Biochemist: The target is a YybH family protein from Edaphobacter aggregans: MHAKLPEEVDSLFFEAMNQGDIDAAVAFHEPTARWLQQSGKIISGLPDIRTELLGFLALKPKFTAEITALASGDENVALTRSTWSLMGTDANGQPVTMGAKSTEVVRRQSDGTWLFAIIAPGAD

The starting minibinder is: SEDEEIKEIYDEILDALEDIIEKRGNDDEDIEELLEQLEYMRRDAEENGGFAALARLQAVVRKYFGR

This is the structural model for those sequences.
Amino acid sequence: MHAKLPEEVDSLFFEAMNQGDIDAAVAFHEPTARWLQQSGKIISGLPDIRTELLGFLALKPKFTAEITALASGDENVALTRSTWSLMGTDANGQPVTMGAKSTEVVRRQSDGTWLFAIIAPGAD
Amino acid sequence: SEDEEIKEIYDEILDALEDIIEKRGNDDEDIEELLEQLEYMRRDAEENGGFAALARLQAVVRKYFGR
């Protein structure tokens, strides 16, 4: 599945996570993508992004998300915002819920598909 | 440094937002006021560091997304 619109990067990413498809989930990120965590920690590049996403997948999560895109006048860049939640199960078998609002920069690639360039979850 | 890298990422987000604001022009909000707010945010990050600027990111982005 390839994103043809900016907001599809988010929706297809969450769909891949709901399917446990780590390869697809990682593939929605540029090779140089940066995940700027609220703590100030920066996760850079696909191997480290994969490690973080595997942490989420260990919860066997069910994501839901509301997604809005703001397109720039530069056809190759857009901002997306996702308000997401997940329900899952921790290693002890206890239910887990999480949620956040995230701002993302997405970029159109040379083949016309879109990928995450920056992911910035934040406190609200 | 890590703080400089955070500032670079922050500036990239603000660049995208600024372009969106300039291209939309005719929304109900005062475009001049919004651009002045972005300039303030850039200076704030430069003076007080990327960590301080990160804490404000969601509130500012929410204003432009309406939530």

How does it sit?

Structural biologist: Its first helix lies across the target's strands. Binder Ile6, Ile9 and Ile13 cover a patch formed by target Leu36, Ile42 and Ile118, while binder Leu17 and Ile20 reach target Leu79. The third helix adds contacts alongside. These structures and binding effects, however plausible, are all computed rather than measured.

Biochemist: Take E36K/N48Q, at two second-helix positions with no lasting target contact. Is this candidate predicted to bind less well than the start?

Structural biologist: No, better, so it becomes the running best. Neither new side chain engages the target, and the contacts leave the gain unexplained.

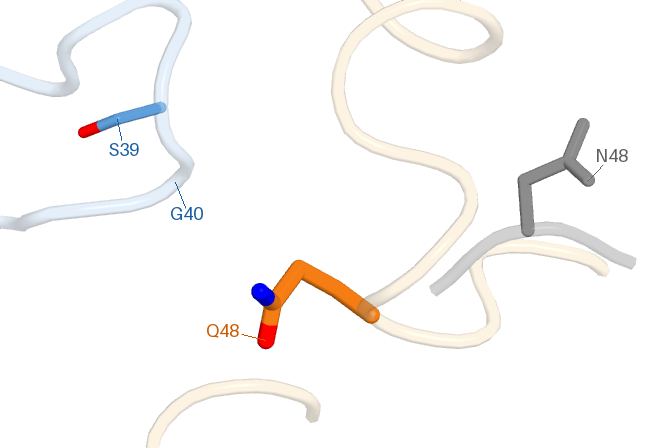
N48Q near target Ser39 and Gly40, with the old binder overlaid on the new pose (old side chain gray, new orange, target blue). Only one of the repeated predictions is pictured each time, with dashes for its possible hydrogen bonds; the text goes by what most predictions agree on, which may be fewer bonds.

Biochemist: Binder Ile13 touches target Val105 and Ile118, and binder Ile20 nestles among target Leu70, Ala71, Ser72, Ala78 and Leu79. Does I13F/I20M favour predicted binding or disfavour it?

Structural biologist: It strongly disfavours it, and no reliable pose emerges. An aromatic ring and a flexible methionine may fit these patches poorly, though either could be responsible.

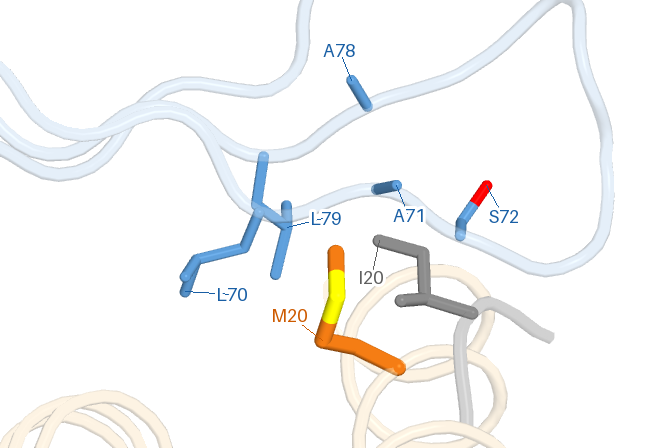
I20M beside target Leu70, Ala71 and Leu79.

Biochemist: Binder Ala16 touches target Leu79, while binder Asp44 has no regular partner. Rate A16I/D44Y as positive, negative or null for predicted affinity.

Structural biologist: Negative, most likely. Ile16 reaches target Val77, Leu79 and Val105, and Tyr44 meets target Gly40, but the binder shifts and its Ile20 loses target Ala71. Added bulk may unseat the helix despite the new contacts.

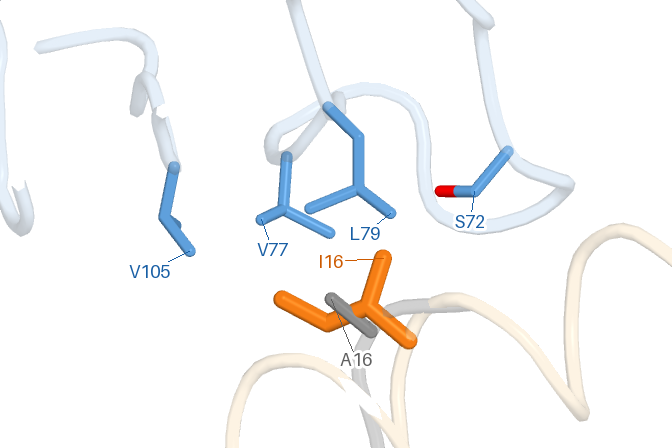
A16I beside target Val77, Leu79 and Val105.

Biochemist: I13V/D30W shortens the isoleucine on target Val105 and Ile118 and replaces an aspartate without steady contacts. Is the target expected to be bound more firmly?

Structural biologist: No, far less firmly, with no dependable placement. Valine may leave a gap, or the large tryptophan may intrude.

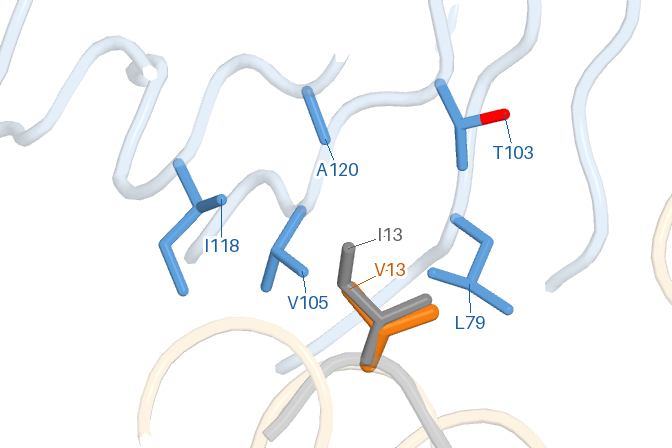
I13V near target Val105 and Ile118.

Biochemist: I20A/K23E changes the isoleucine by target Leu70 and Leu79, and a lysine salt-bridged to target Asp74. How is the computed favourability of binding affected?

Structural biologist: It drops sharply, and the pose becomes uncertain. Alanine presumably sacrifices hydrophobic packing, while glutamate would turn attraction into repulsion.

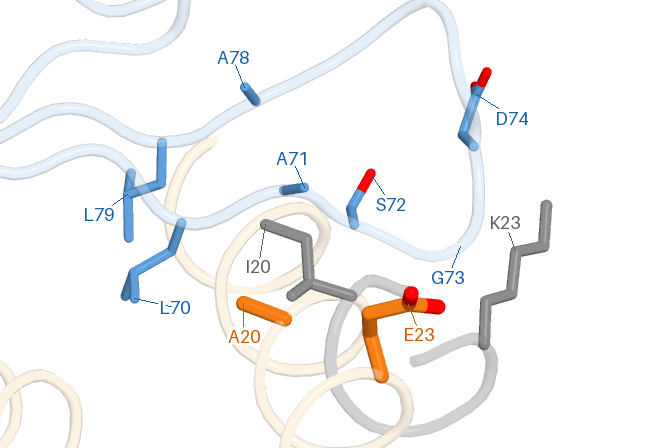
I20A/K23E near target Leu70, Asp74 and Leu79.

Biochemist: I13L/I20L replaces the same two isoleucines, over target Ile118 and Leu79, with isomers. Is it predicted to bind less well than the running best?

Structural biologist: Yes, far less well, without a trustworthy pose. Leucine is equally large but branches farther from the backbone, so shape seems to matter at one or both sites.

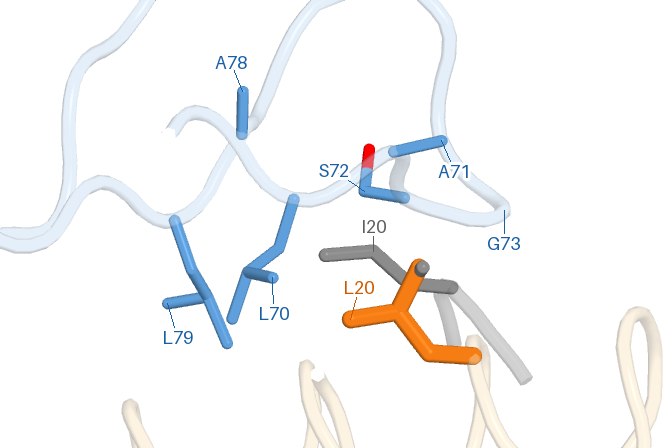
I20L beside target Leu70, Ser72 and Leu79.

Biochemist: Binder Ile6 rests on target Leu36 and Ile42, and binder Arg24 grazes target Leu70 and Ala71. Does I6L/R24W favour binding in the predictions?

Structural biologist: It heavily disfavours it, leaving no settled arrangement. Leucine may spoil the packing, or tryptophan may crowd the interface's edge.

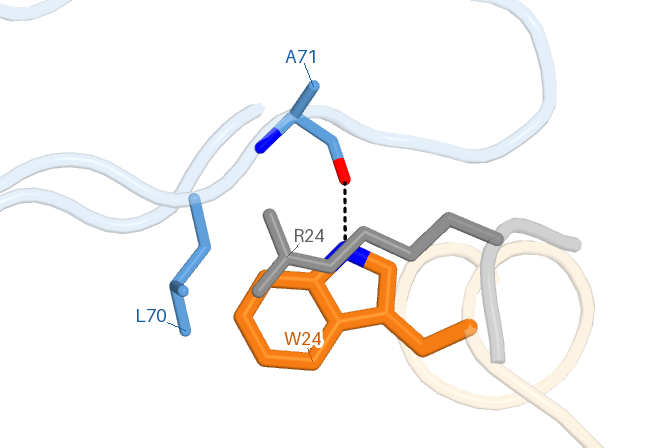
R24W near target Leu70 and Ala71.

Biochemist: Binder Leu17 contacts target Leu79, and binder Asp19 lies near the similarly charged target Asp74. How would you rate L17E/D19E for predicted affinity?

Structural biologist: Strongly negative, most likely, and the binder cannot be placed confidently. Burying a charge against leucine is probably costly, and Glu19 keeps the potential repulsion.

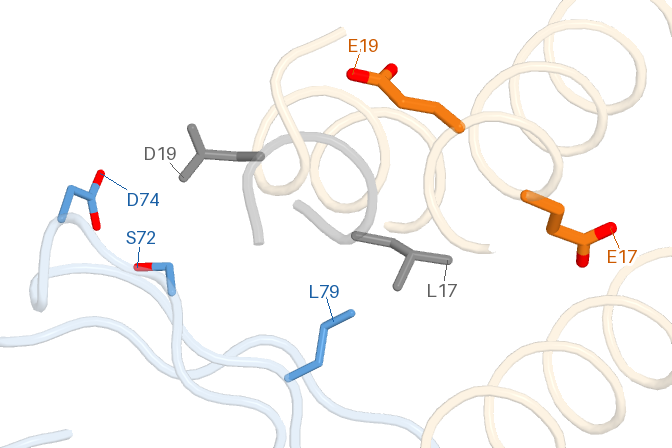
L17E/D19E overlaid on the earlier pose, near target Ser72, Asp74 and Leu79.

Biochemist: Binder Glu5 leans on target Ile42, while binder Gln37 makes no persistent contact. I'm curious whether E5W/Q37D gives a firmer modelled grip.

Structural biologist: No, a much weaker one, with no convincing pose. Tryptophan might not fit, or aspartate might suit its surroundings poorly.

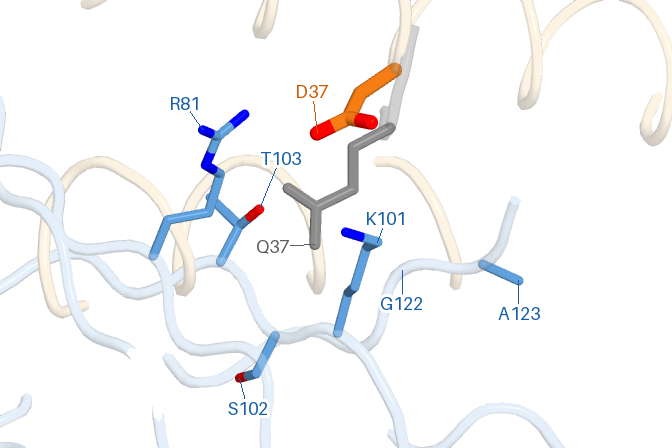
Q37D overlaid on the earlier pose, near target Arg81, Thr103 and Gly122.

Biochemist: Binder Glu2 brushes target Gly40, Lys41 and Ile42, and binder Gln48 touches nothing consistently. What does E2D/Q48N do to the computed favourability of binding?

Structural biologist: It goes up, making this the running best, with Lys36 retained and Asn48 restored. Asp2 only skims target Ile42 and Asn48 has no partner, so the contacts offer no clear reason.

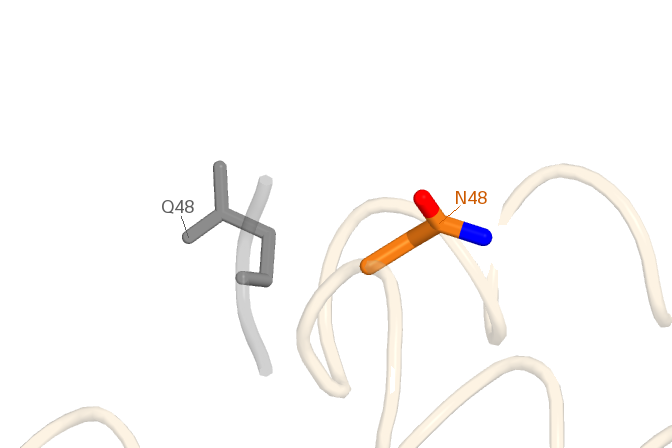
Q48N with the old binder overlaid on the new pose, and no target residue close enough to draw.

Biochemist: Binder Asp19 now touches target Val77, and binder Phe65 has no stable contact. Is D19N/F65M expected to bind less well?

Structural biologist: No, about as well, so the running best stands. Asn19 grazes target Asp74, Met65 stays unengaged, and binder Ala16 trades target Val105 for Leu79. Neither original side chain looks essential.

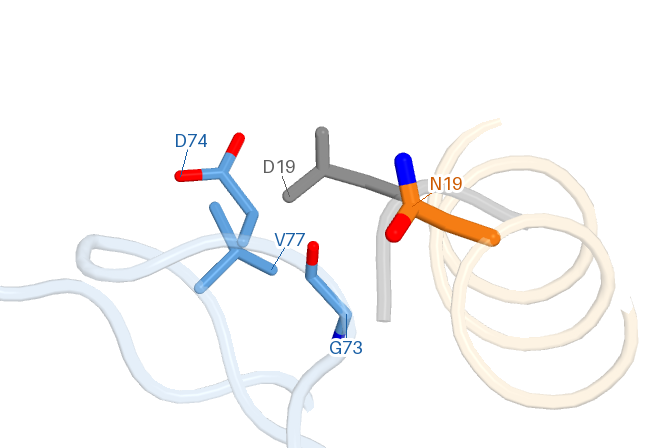
D19N near target Gly73, Asp74 and Val77.

Biochemist: E5T/F51I changes the glutamate on target Ile42 and a phenylalanine that no longer contacts the target steadily. Is predicted binding favoured or disfavoured?

Structural biologist: Greatly disfavoured. Thr5 still meets target Ile42, and Ile51 brushes target Gln38 and Gly40, which hardly explains it. Both are branched near the backbone and might weaken their helices.

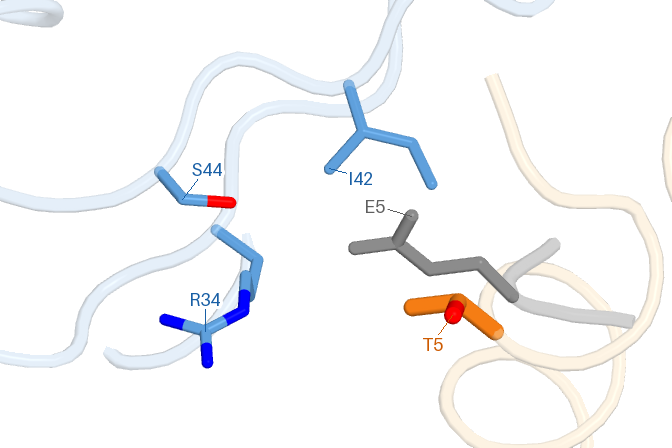
E5T near target Arg34, Ile42 and Ser44.

Biochemist: E5M/R67E alters that same glutamate on target Ile42, plus the binder's terminal arginine, which lacks a steady partner. Positive, negative or null for predicted affinity?

Structural biologist: Very negative, most likely, with no credible pose. All three replacements of Glu5 fare badly, suggesting its charge matters, but each comes with another edit.

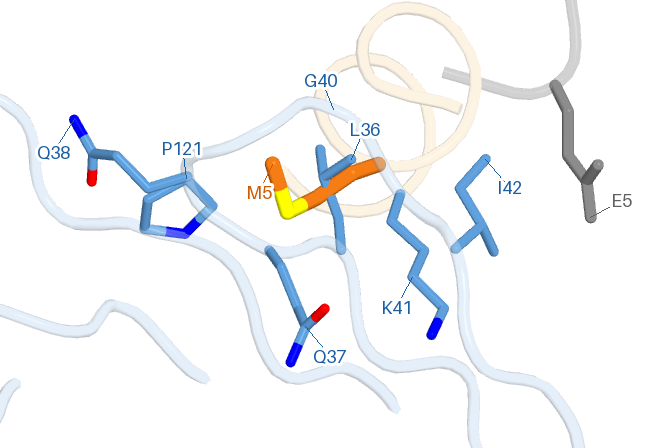
E5M overlaid on the earlier pose, near target Leu36 and Ile42.

Biochemist: Binder Glu12 forms a salt bridge with target Arg34 and touches target Ile118, while binder Ala16 meets target Val105. Does E12Q/A16V hold the target more firmly in the predictions?

Structural biologist: No, less firmly. Gln12 keeps the packing but loses the bridge. Val16 adds target Val77 and Leu79, yet binder Ile13 loses target Val105. Lost charge could explain it, as could crowding like that suspected with Ile16.

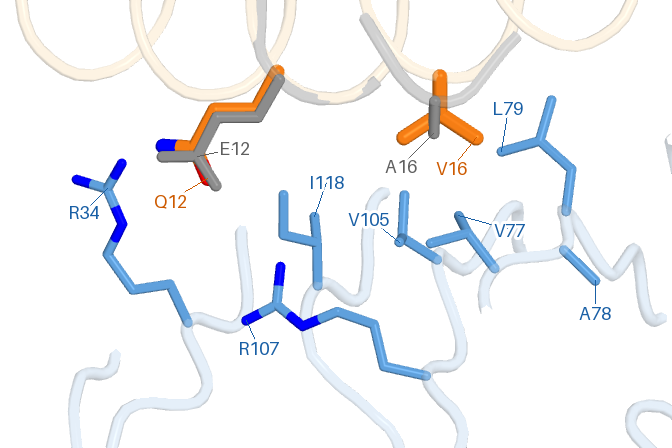
E12Q/A16V near target Arg34, Leu79, Val105 and Ile118.

Biochemist: Neither binder Asp44 nor Val61 keeps contact with the target. How does D44Y/V61Q affect the computed favourability of binding?

Structural biologist: It rises, giving a new running best. Tyr44 lies against target Leu36, Gln38 and Pro121 and hydrogen-bonds to the backbone of target Gln37 and Gly40, while Gln61 stays unengaged. The pose shifts, and binder Gln37 gains a hydrogen bond to target Thr103. Tyrosine's ring and hydroxyl plausibly suit this partly polar patch, although D44Y is never isolated and loses when paired with A16I.

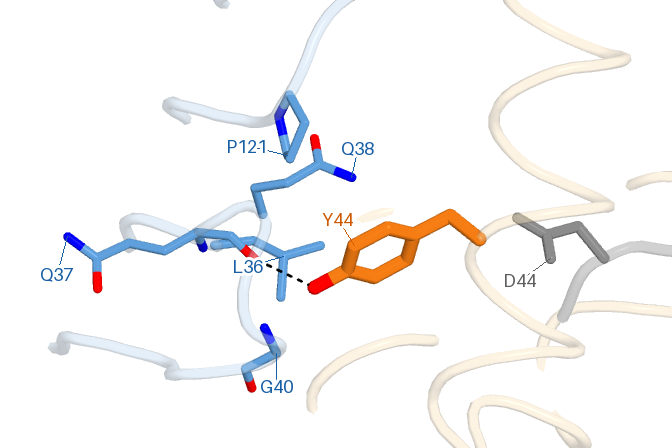
D44Y near target Leu36, Gln37, Gln38, Gly40 and Pro121, with the old binder overlaid on the new pose.

Biochemist: Binder Asp2 now rests on target Ile42, and binder Tyr10 on target Leu36. Is D2E/Y10A predicted to bind less well?

Structural biologist: Yes, far less well, and no pose is reliable. Earlier designs accommodate Glu2, so losing the aromatic ring is the likelier cause.

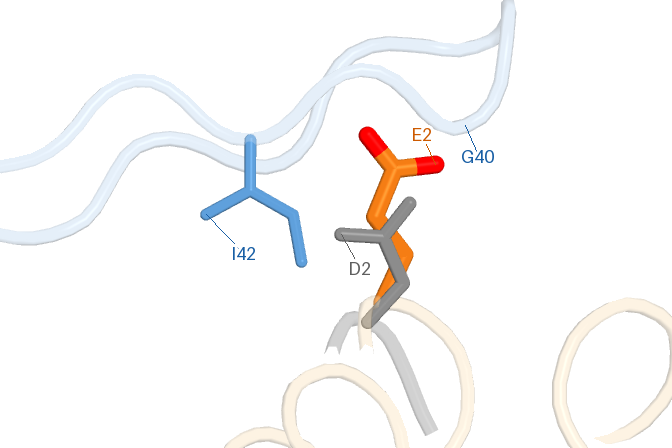
D2E near target Gly40 and Ile42.

Biochemist: Which design is best overall?

Structural biologist: The one carrying E2D/E36K/D44Y/V61Q, predicted to bind far better than the start, with a confidently modelled interface: SDDEEIKEIYDEILDALEDIIEKRGNDDEDIEELLKQLEYMRRYAEENGGFAALARLQAVQRKYFGR

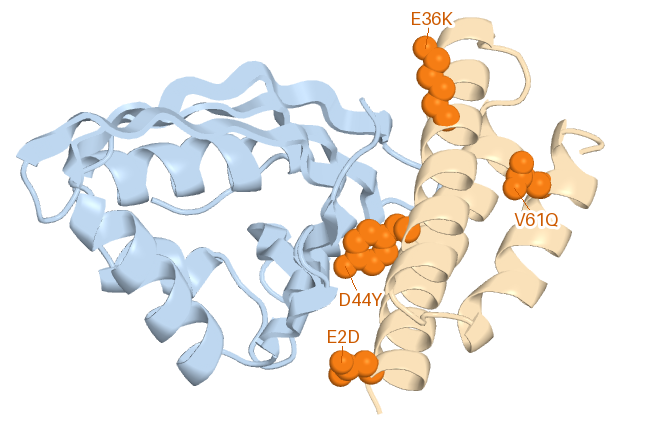
The final complex, with the target pale blue, the binder pale orange and side chains differing from the start as orange spheres.

Biochemist: So what does this target want from a binder?

Structural biologist: The predictions favour a closely fitted hydrophobic stripe on the first helix: binder Ile9, Tyr10, Ile13 and Ile20 spanning target Leu36, Ile118, Val105, Leu79 and Leu70, with a small Ala16 between them. Around it, they favour keeping binder Glu5 by target Ile42, and binder Glu8, Glu12 and Glu33 opposite target Arg34, Arg107 and Arg81, respectively. On the second helix, binder Gln37, Tyr40 and Tyr44 supply hydrogen bonds and packing around target Gln38, Thr103 and Pro121.

Since edits come in pairs, individual blame is uncertain. Still, the predictions argue against reshaping binder Ile13 or Ile20, enlarging Ala16, stripping Tyr10 of its ring, or putting charge at binder position 17.